The starting design is a 121-residue nanobody that sits against a mostly helical face of its target, a ketopantoate reductase C-terminal domain-containing protein from Neobacillus. All structures and binding outcomes here are computed, not measured.

Target sequence: MVITDDFYEMLLGKLVANAVINPLTAILSVENGQLIDNLFYFNVFQDLFEEIADILELNNRDAYFQQVVEICRKTEDNRSSMLKDIEAKRMTEVDAILGFVVGEAKKKKKQGPLTESFFHLLKGKEQNREGLN

Starting design: EVQLVESGGGTVQPGGSLRLSCEVSGTTFGSVNAGWDRQAPGKQRELVATINIYGYLLYADSVKGRFAISRDKDKNTVYLEMNNLKPEDTAVYYCDVRSKSYRGGPGYHSWGQGTQVTVSS

Predicted starting complex, target first:
């Protein structure tokens, strides 16, 4: 195994965590911990994780899931960067995060309905930040 | 066909304990989320506790610190340990299993017939 494989796994872990945590907190207007403490939000949290994991073809999903949960726990009182951007009426990183996952789903001909729906919701929130309607 | 059979219900005094069991059969059980719901007379059914396929446990606020969910994959059984029971815990308790609903079709939820838990002074 080459050292670059460990670096790739670290980057992939960060992408997965951002793709699950950031959209949900930004859509729901909640701190990170609420995603794993609210029984109904947790169902969506897990479903989104599983969809992204399938699209990205993750190996060892247990480890990635545990990592995302650990991030939510350790930062439970934080607002995500994407939520902060929405609240500040700034552009988010949604294209680089969910947009990337949507693109991967299309390339691999996989279904990503939660990912696509959340992508569109966040693009809509970004558009409304300028008062355009 | 999936069958879920709850047992372990009964009548206890306030402060008492019960252990509910749910035996799952008729399917490959190891890849589904499991949980317990309850419904008191005249009330909405509510989620009580869940354990997902990764082993993450989650509880309703009303039962945190008093209830513990677990599962035994070898016995295809889900448990709910209920301690320091209160009159408001009186309800029919239902075991449930679910698969994910997002993978290109409807998921499924299956519930058992329920087991009565009564907490009376």
């Amino acid at each position: 195994m080459v050292i670059t494989d460990d670096f790739y796994e670290m980057l992939l872990g960060k992408l997965v965590a951002n793709a699950v945590i950031n959209p949900l907190t930004a859509i729901l207007s909640v701190e990170n911990g609420q995603l794993i403490d609210n029984l109904f939000y947790f169902n969506v949290f897990q479903d989104l994780f599983e969809e992204i994991a399938d699209i990205l073809e993750l190996n060892n999903r247990d480890a990635y899931f545990q990592q995302v949960v650990e991030i939510c726990r350790k930062t439970e009182d934080n607002r995500s960067s994407m939520l902060k951007d929405i609240e500040a009426k700034r552009m988010t990183e949604v294209d680089a995060i969910l947009g990337f996952v949507v693109g991967e789903a299309k390339k691999k001909k996989k279904q990503g309905p939660l990912t696509e729906s959340f992508f569109h919701l966040l693009k809509g929130k970004e558009q409304n930040r300028e008062g355009l309607n | 066909e999936v069958q879920l059979v709850e047992s372990g219900g009964g009548t206890v005094q306030p402060g008492g304990s019960l252990r509910l069991s749910c035996e799952v059969s008729g399917t490959t059980f190891g890849s589904v989320n499991a949980g317990w719901d309850r419904q008191a007379p005249g009330k909405q059914r509510e989620l009580v506790a869940t354990i997902n396929i990764y082993g993450y446990l989650l509880y309703a606020d009303s039962v945190k610190g008093r209830f513990a969910i677990s599962r035994d994959k070898d016995k295809n059984t889900v448990y709910l340990e209920m301690n320091n029971l209160k009159p408001e815990d009186t309800a029919v308790y239902y075991c449930d299993v679910r698969s994910k609903s997002y993978r290109g079709g409807p998921g499924y939820h299956s519930w058992g017939q329920g087991t009565q838990v009564t907490v009376s002074s």

Numbering runs sequentially along each chain and follows no antibody scheme. In the binder's CDR2 loop, N52 rests on target F42 and hydrogen-bonds to Q46. Binder Y54 lies against target F49, E50, R61, D62 and F65, while binder Y56 and L58 cover a patch around target I36, L39 and F42.

In CDR3, binder R98 and R103 form salt bridges with target D47 and E50, respectively, and binder Y102 lies along the same acidic stretch. Binder N33 in CDR1 hydrogen-bonds to target Q46, and framework residue L47 touches target L39.

Each trial mutates the parent sequence, meaning the best binder design so far, and is compared with it.

## Trial 1: N52T

Q: Which direction does predicted binding move with N52T?

A: Sharply downward. The parent's asparagine touches target F42 and hydrogen-bonds to Q46, whereas the variant cannot be placed reliably. Threonine is also polar, but it is shorter and branched, so it may not reach the same partners.

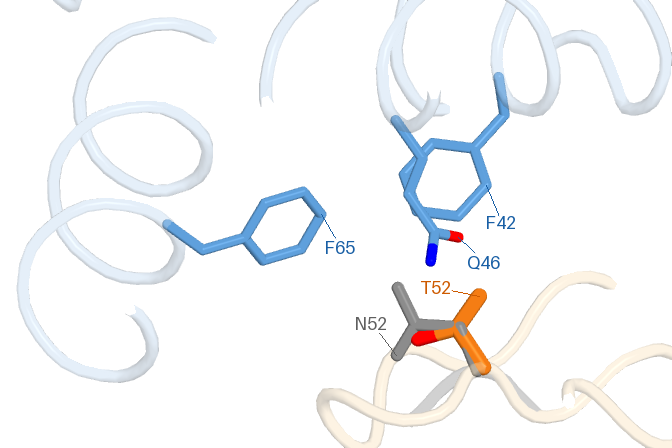
N52T overlaid on the parent's pose, with the old side chain gray, the new one orange, and target F42, Q46 and F65 blue. Throughout, dashed lines are the polar contacts of just the one model drawn; a bond that most other predictions lack is treated as absent in the text.

## Trial 2: Y56E

Q: If Y56E went into the binder, would the complex be more or less stable?

A: Much less stable, by prediction, with no dependable pose. Binder Y56 covers target I36, F42 and V69 and hydrogen-bonds to R73 and the I36 backbone. Glutamate could in principle pair with target R73, but it probably brings charge into a greasy patch better suited to a ring.

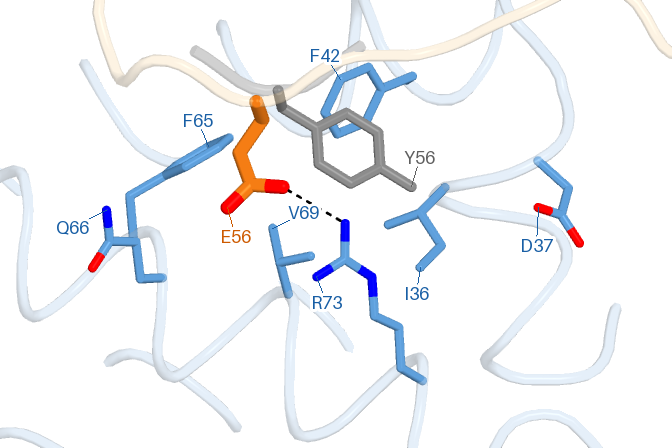
Y56E among target I36, F42, V69 and R73.

## Trial 3: Y54A and Y102R

Q: Is the variant with Y54A and Y102R likely to gain or lose affinity?

A: Likely to lose a great deal, and its placement becomes uncertain. Alanine removes the ring lying against target F49 and F65, along with its hydrogen bond to E50. Arginine replaces the ring along target D47, E50 and E51. Its charge looks suitable there, but the two effects cannot be separated.

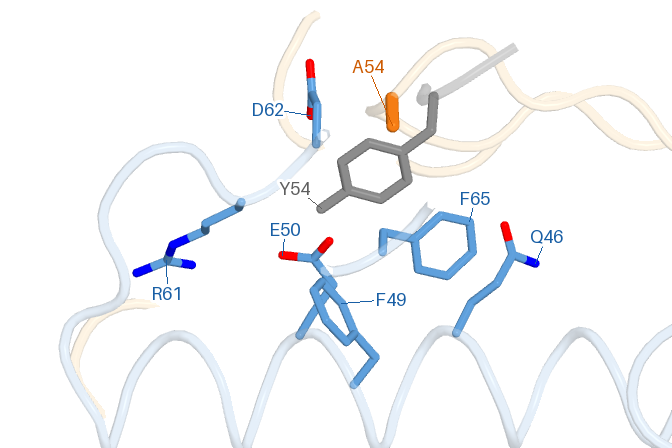
Y54A beside target F49, E50, R61, D62 and F65.

## Trial 4: N52H and I53D

Q: N52H with I53D: keep or toss, binding-wise?

A: Toss; predicted binding is far worse, and no clear pose emerges. Histidine may be too bulky for the asparagine's place by target F42 and Q46. Binder I53 only grazes target Q46 and E50, but aspartate there could repel that glutamate. Either mutation may be responsible.

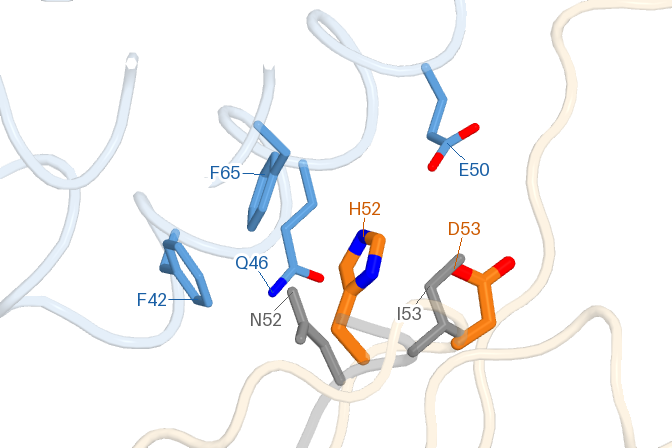
N52H and I53D near target F42, Q46, E50 and F65.

## Trial 5: N52E

Q: Which way does N52E move computed binding?

A: Far downward, leaving no trustworthy pose. Glutamate is longer than asparagine, carries a charge and lacks the amide's hydrogen-bond donor. Together with the threonine result, this suggests that the space by target F42 and Q46 selects for both shape and hydrogen bonding.

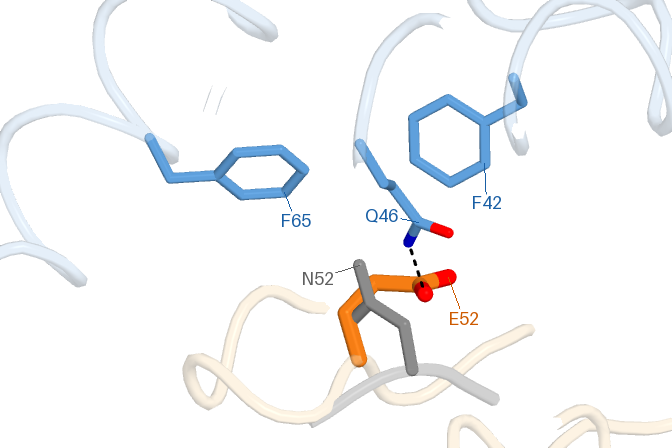
N52E beside target F42, Q46 and F65.

## Trial 6: N52G and Y54Q

Q: Would N52G and Y54Q make the complex more or less stable?

A: Much less stable in the model, which cannot settle on a placement. Glycine removes the side chain that bonds to target Q46. Glutamine can hydrogen-bond, but it has no aromatic face for target F49 and F65. Both losses could contribute.

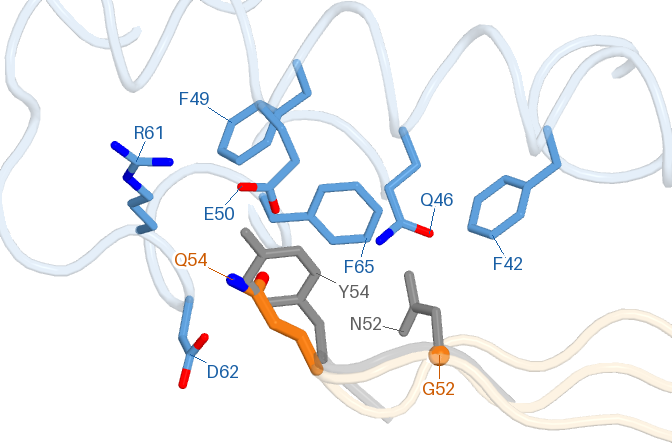
N52G and Y54Q overlaid on the parent's pose, near target F42, Q46, F49, E50 and F65.

## Trial 7: Y54N and Y102V

Q: Assess whether Y54N with Y102V is likely to gain or lose affinity.

A: Likely to lose heavily. Smaller side chains replace the rings by target F49 and F65 and along target D47, E50 and E51. Lost surface coverage is a plausible cause, though there is no reliable new pose to inspect.

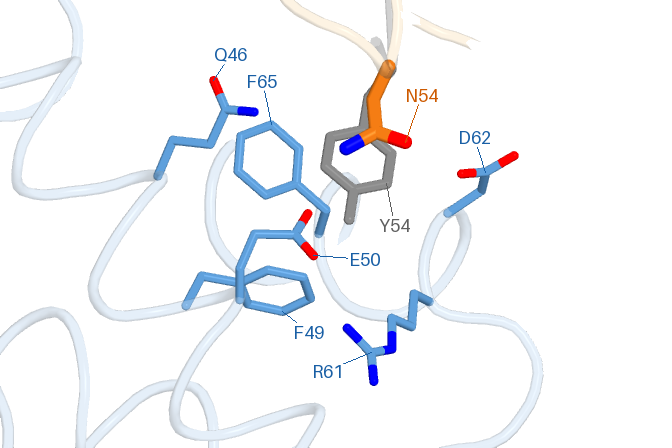
Y54N overlaid on the parent's pose, beside target F49, E50, R61 and F65.

## Trial 8: Y54N

Q: Y54N alone: keep or toss?

A: Toss; modelled binding falls steeply and the pose is again uncertain, even with binder Y102 intact. This mutation is therefore damaging by itself. Asparagine probably cannot fill the space by target F49 and F65 while also reaching E50, as tyrosine does.

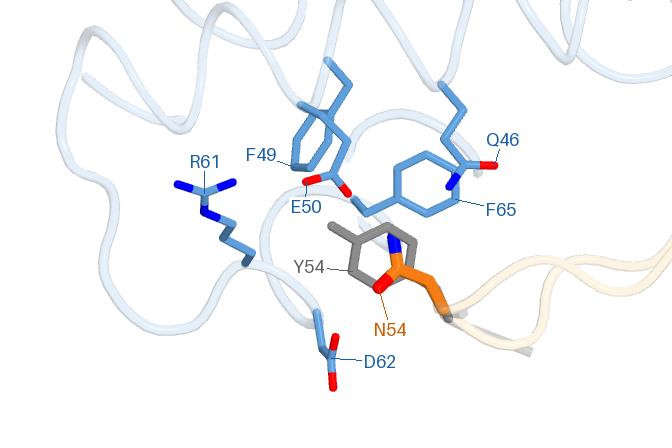
Y54N superimposed on the parent's pose, with target F49, E50, D62 and F65.

## Trial 9: K100G

Q: Which direction does predicted binding move with K100G?

A: Upward, and K100G joins the parent sequence. This CDR3 lysine only brushes target D47, and glycine makes no lasting contact. Elsewhere, binder R98 gains contact with target N43, while binder Y56 loses its packing against target I36 but keeps the backbone hydrogen bond. Glycine may help indirectly by letting the loop settle differently.

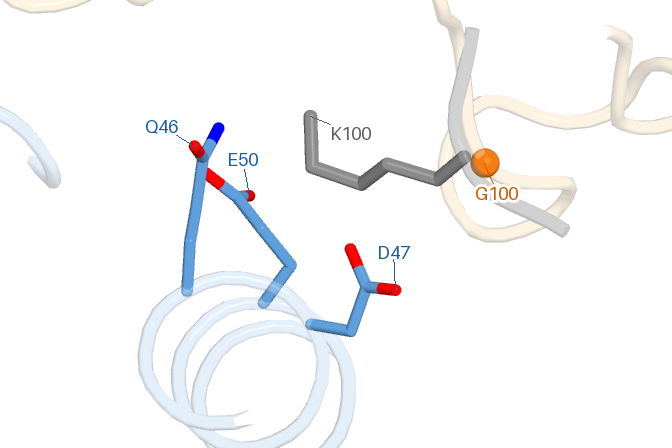
K100G near target Q46, D47 and E50.

## Trial 10: N52G and R103L

Q: With N52G and R103L in the binder, is the complex more or less stable?

A: Far less stable, as computed, with no convincing placement. Glycine gives up the hydrogen bond to target Q46. Leucine removes a positive charge close to target R61, but also sacrifices the salt bridge to target E50. Neither mutation's share is isolated.

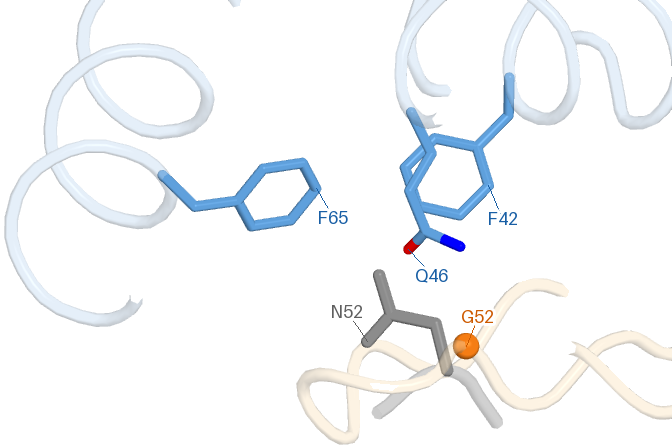
N52G beside target F42, Q46 and F65.

## Trial 11: Y56H

Q: Is the Y56H variant likely to gain or lose affinity?

A: Likely to lose affinity. Histidine preserves the hydrogen bond to the backbone of target I36 and the contact with F42, but no longer touches V69. The smaller, more polar ring seems to cover this hydrophobic patch less well.

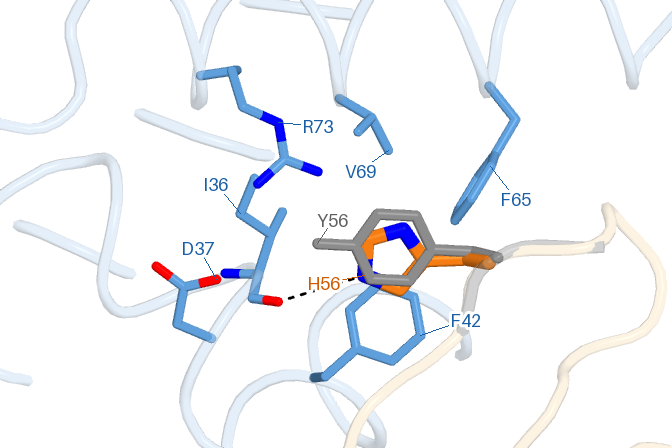
Y56H among target I36, F42, V69 and R73.

## Trial 12: T50I and Y54R

Q: T50I with Y54R: keep or toss, binding-wise?

A: Toss; binding is predicted to be much worse, and the pose is unresolved. Binder T50 in CDR2 only skims target L39. Binder Y54 has much more to lose, and arginine would trade its ring for a positive charge near target R61. That makes Y54R the likelier cause, though T50I is not tested alone.

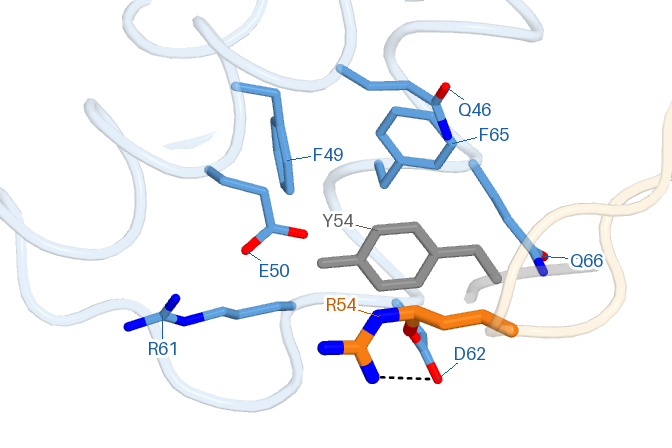
Y54R beside target F49, E50, R61, F65 and Q66.

## Trial 13: T50N and Y102W

Q: Which way does modelled binding move with T50N and Y102W?

A: Upward, and both join K100G in the parent sequence. Binder N50 rests against target L39, which threonine hardly reaches. Where tyrosine lies against target D47 and E50, tryptophan lies against Q46 and E50 and hydrogen-bonds to D47. Its broad ring and NH donor plausibly suit this acidic stretch, but neither mutation can take sole credit. Binder R103 also gains packing against target R61, while binder L58 loses contact with target I36.

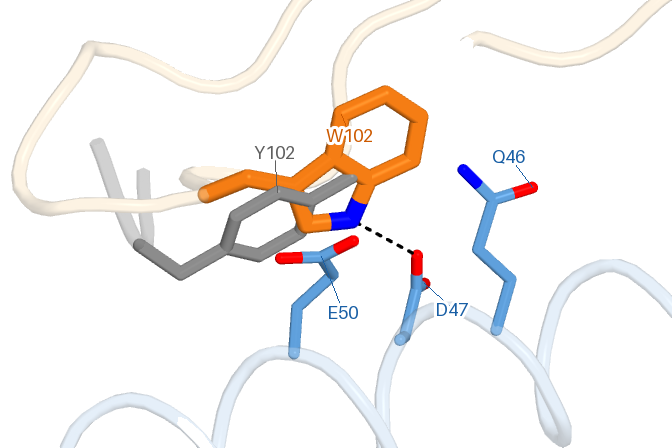
Y102W beside target Q46, D47 and E50.

## Trial 14: Y56F

Q: If Y56F went into the binder, would the complex be more or less stable?

A: About equally stable, by prediction, so the parent keeps tyrosine. Without the hydroxyl, the hydrogen bond to target I36 disappears, but the ring touches target F65, Q66 and R73 as well as F42 and V69. Binder N52 loses its contact with target F42 and its hydrogen bond to Q46. Broader packing may offset these losses.

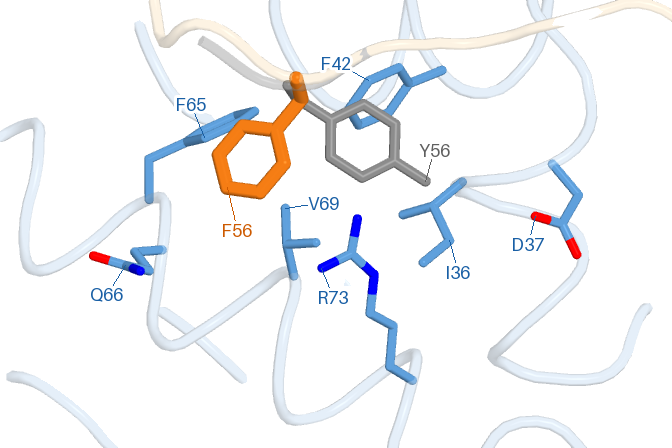
Y56F among target I36, F42, F65, Q66, V69 and R73.

## Trial 15: G100Y

Q: Assess whether G100Y is likely to gain or lose affinity.

A: Likely to lose affinity. Glycine scarcely meets target D47, whereas tyrosine lies against D47 and L114 and hydrogen-bonds to E51. However, binder W102 gives up packing on target Q46 and its hydrogen bond to D47 while picking up D54. Binder N52 also leaves target F42. The new ring apparently disturbs contacts worth more than those it adds.

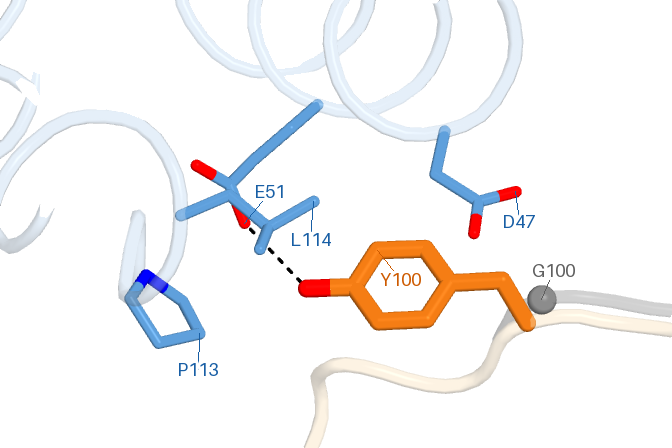
G100Y near target D47, E51, P113 and L114.

## Trial 16: L58N and R98L

Q: L58N with R98L: keep or toss?

A: Toss; computed binding drops sharply, with no reliable pose. Asparagine puts a polar group where leucine covers target D37, L39 and F42. R98L removes the arginine that touches target N43 and forms a salt bridge with D47. Each looks chemically mismatched, but their separate costs are unknown.

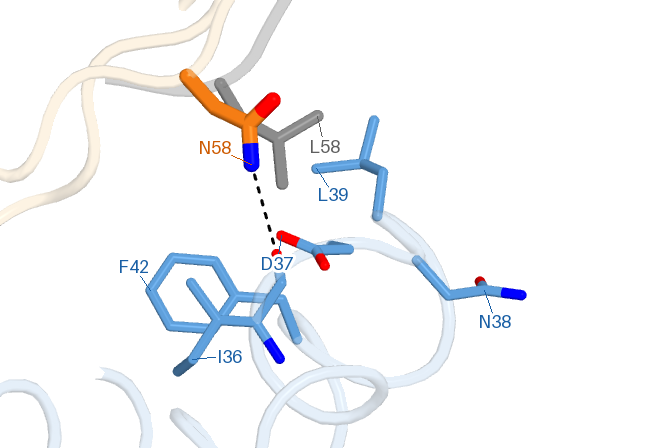
L58N beside target D37, L39 and F42.

## Trial 17: V32I

Q: Which direction does predicted binding move with V32I?

A: Steeply downward. Neither side chain at this CDR1 position has a steady target contact. Binder N52 loses contact with target F42, binder W102 loses target Q46, and the charge of binder R103 is no longer close to target R61. These changes do not readily explain so large a drop, though extra bulk might shift the binder's loops.

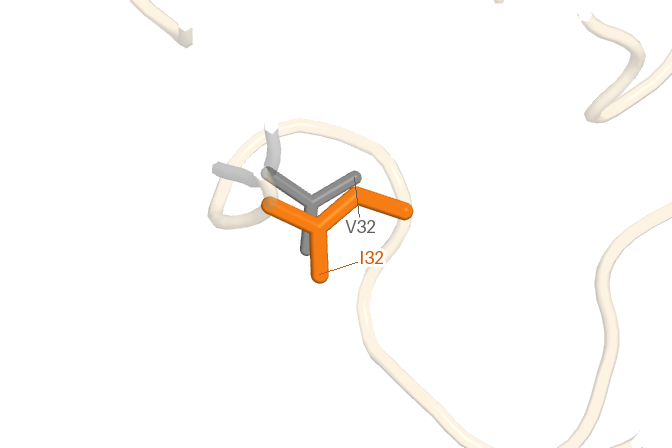
V32I, with no target residue close enough to be drawn.

## Trial 18: S31N and V32I

Q: Would S31N with V32I make the complex more or less stable?

A: Much less stable in the model. Neither position holds a target contact before or after. Binder W102 leaves target Q46 and trades its hydrogen bond to D47 for simple packing, while binder R103 stops packing against target R61. The effect seems indirect, and V32I could account for it, given its result alone.

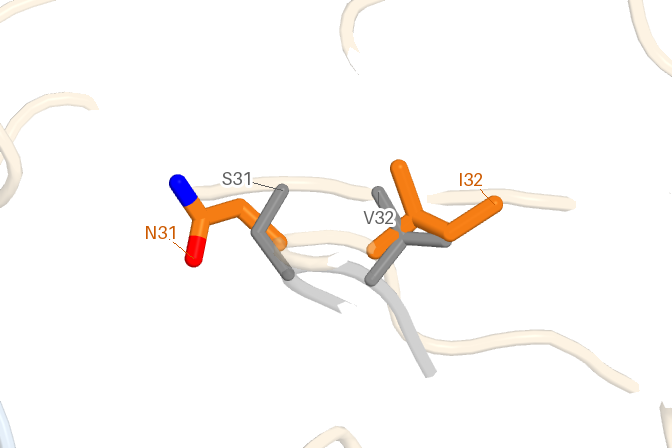
S31N and V32I, with no target residue near enough to show.

## What this target wants from a binder

The best design comes from trial 13 and carries T50N, K100G and Y102W. It is predicted to bind far better than the starting design, with moderate confidence in the modelled interface.

Final design: EVQLVESGGGTVQPGGSLRLSCEVSGTTFGSVNAGWDRQAPGKQRELVANINIYGYLLYADSVKGRFAISRDKDKNTVYLEMNNLKPEDTAVYYCDVRSGSWRGGPGYHSWGQGTQVTVSS

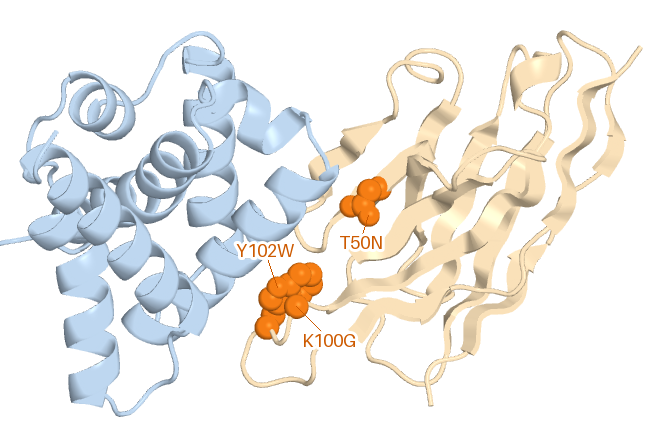
The final complex, with the target pale blue, the binder pale orange, and the side chains changed from the start as orange spheres.

The predictions favor a CDR2 with asparagine at binder position 52, by target F42 and Q46, and tyrosine at 54, against target F49, E50 and F65. Binder position 56 needs a ring that reaches target V69: tyrosine and phenylalanine do about equally well, histidine worse and glutamate far worse. Binder L58 appears suited to target L39 and F42, although it is changed only in a pair.

Facing target D47 and E50, the favored design keeps binder R98 and R103 for salt bridges. It also combines binder W102 on that stretch with binder N50 by target L39. The evidence for all four comes from paired mutations. At binder position 100, glycine is favored over lysine or tyrosine, despite touching the target less.

The predictions argue against replacing binder N52 or Y54, putting a negative charge at 56, or enlarging binder V32 to isoleucine. They favor new contacts that leave the central ones in place.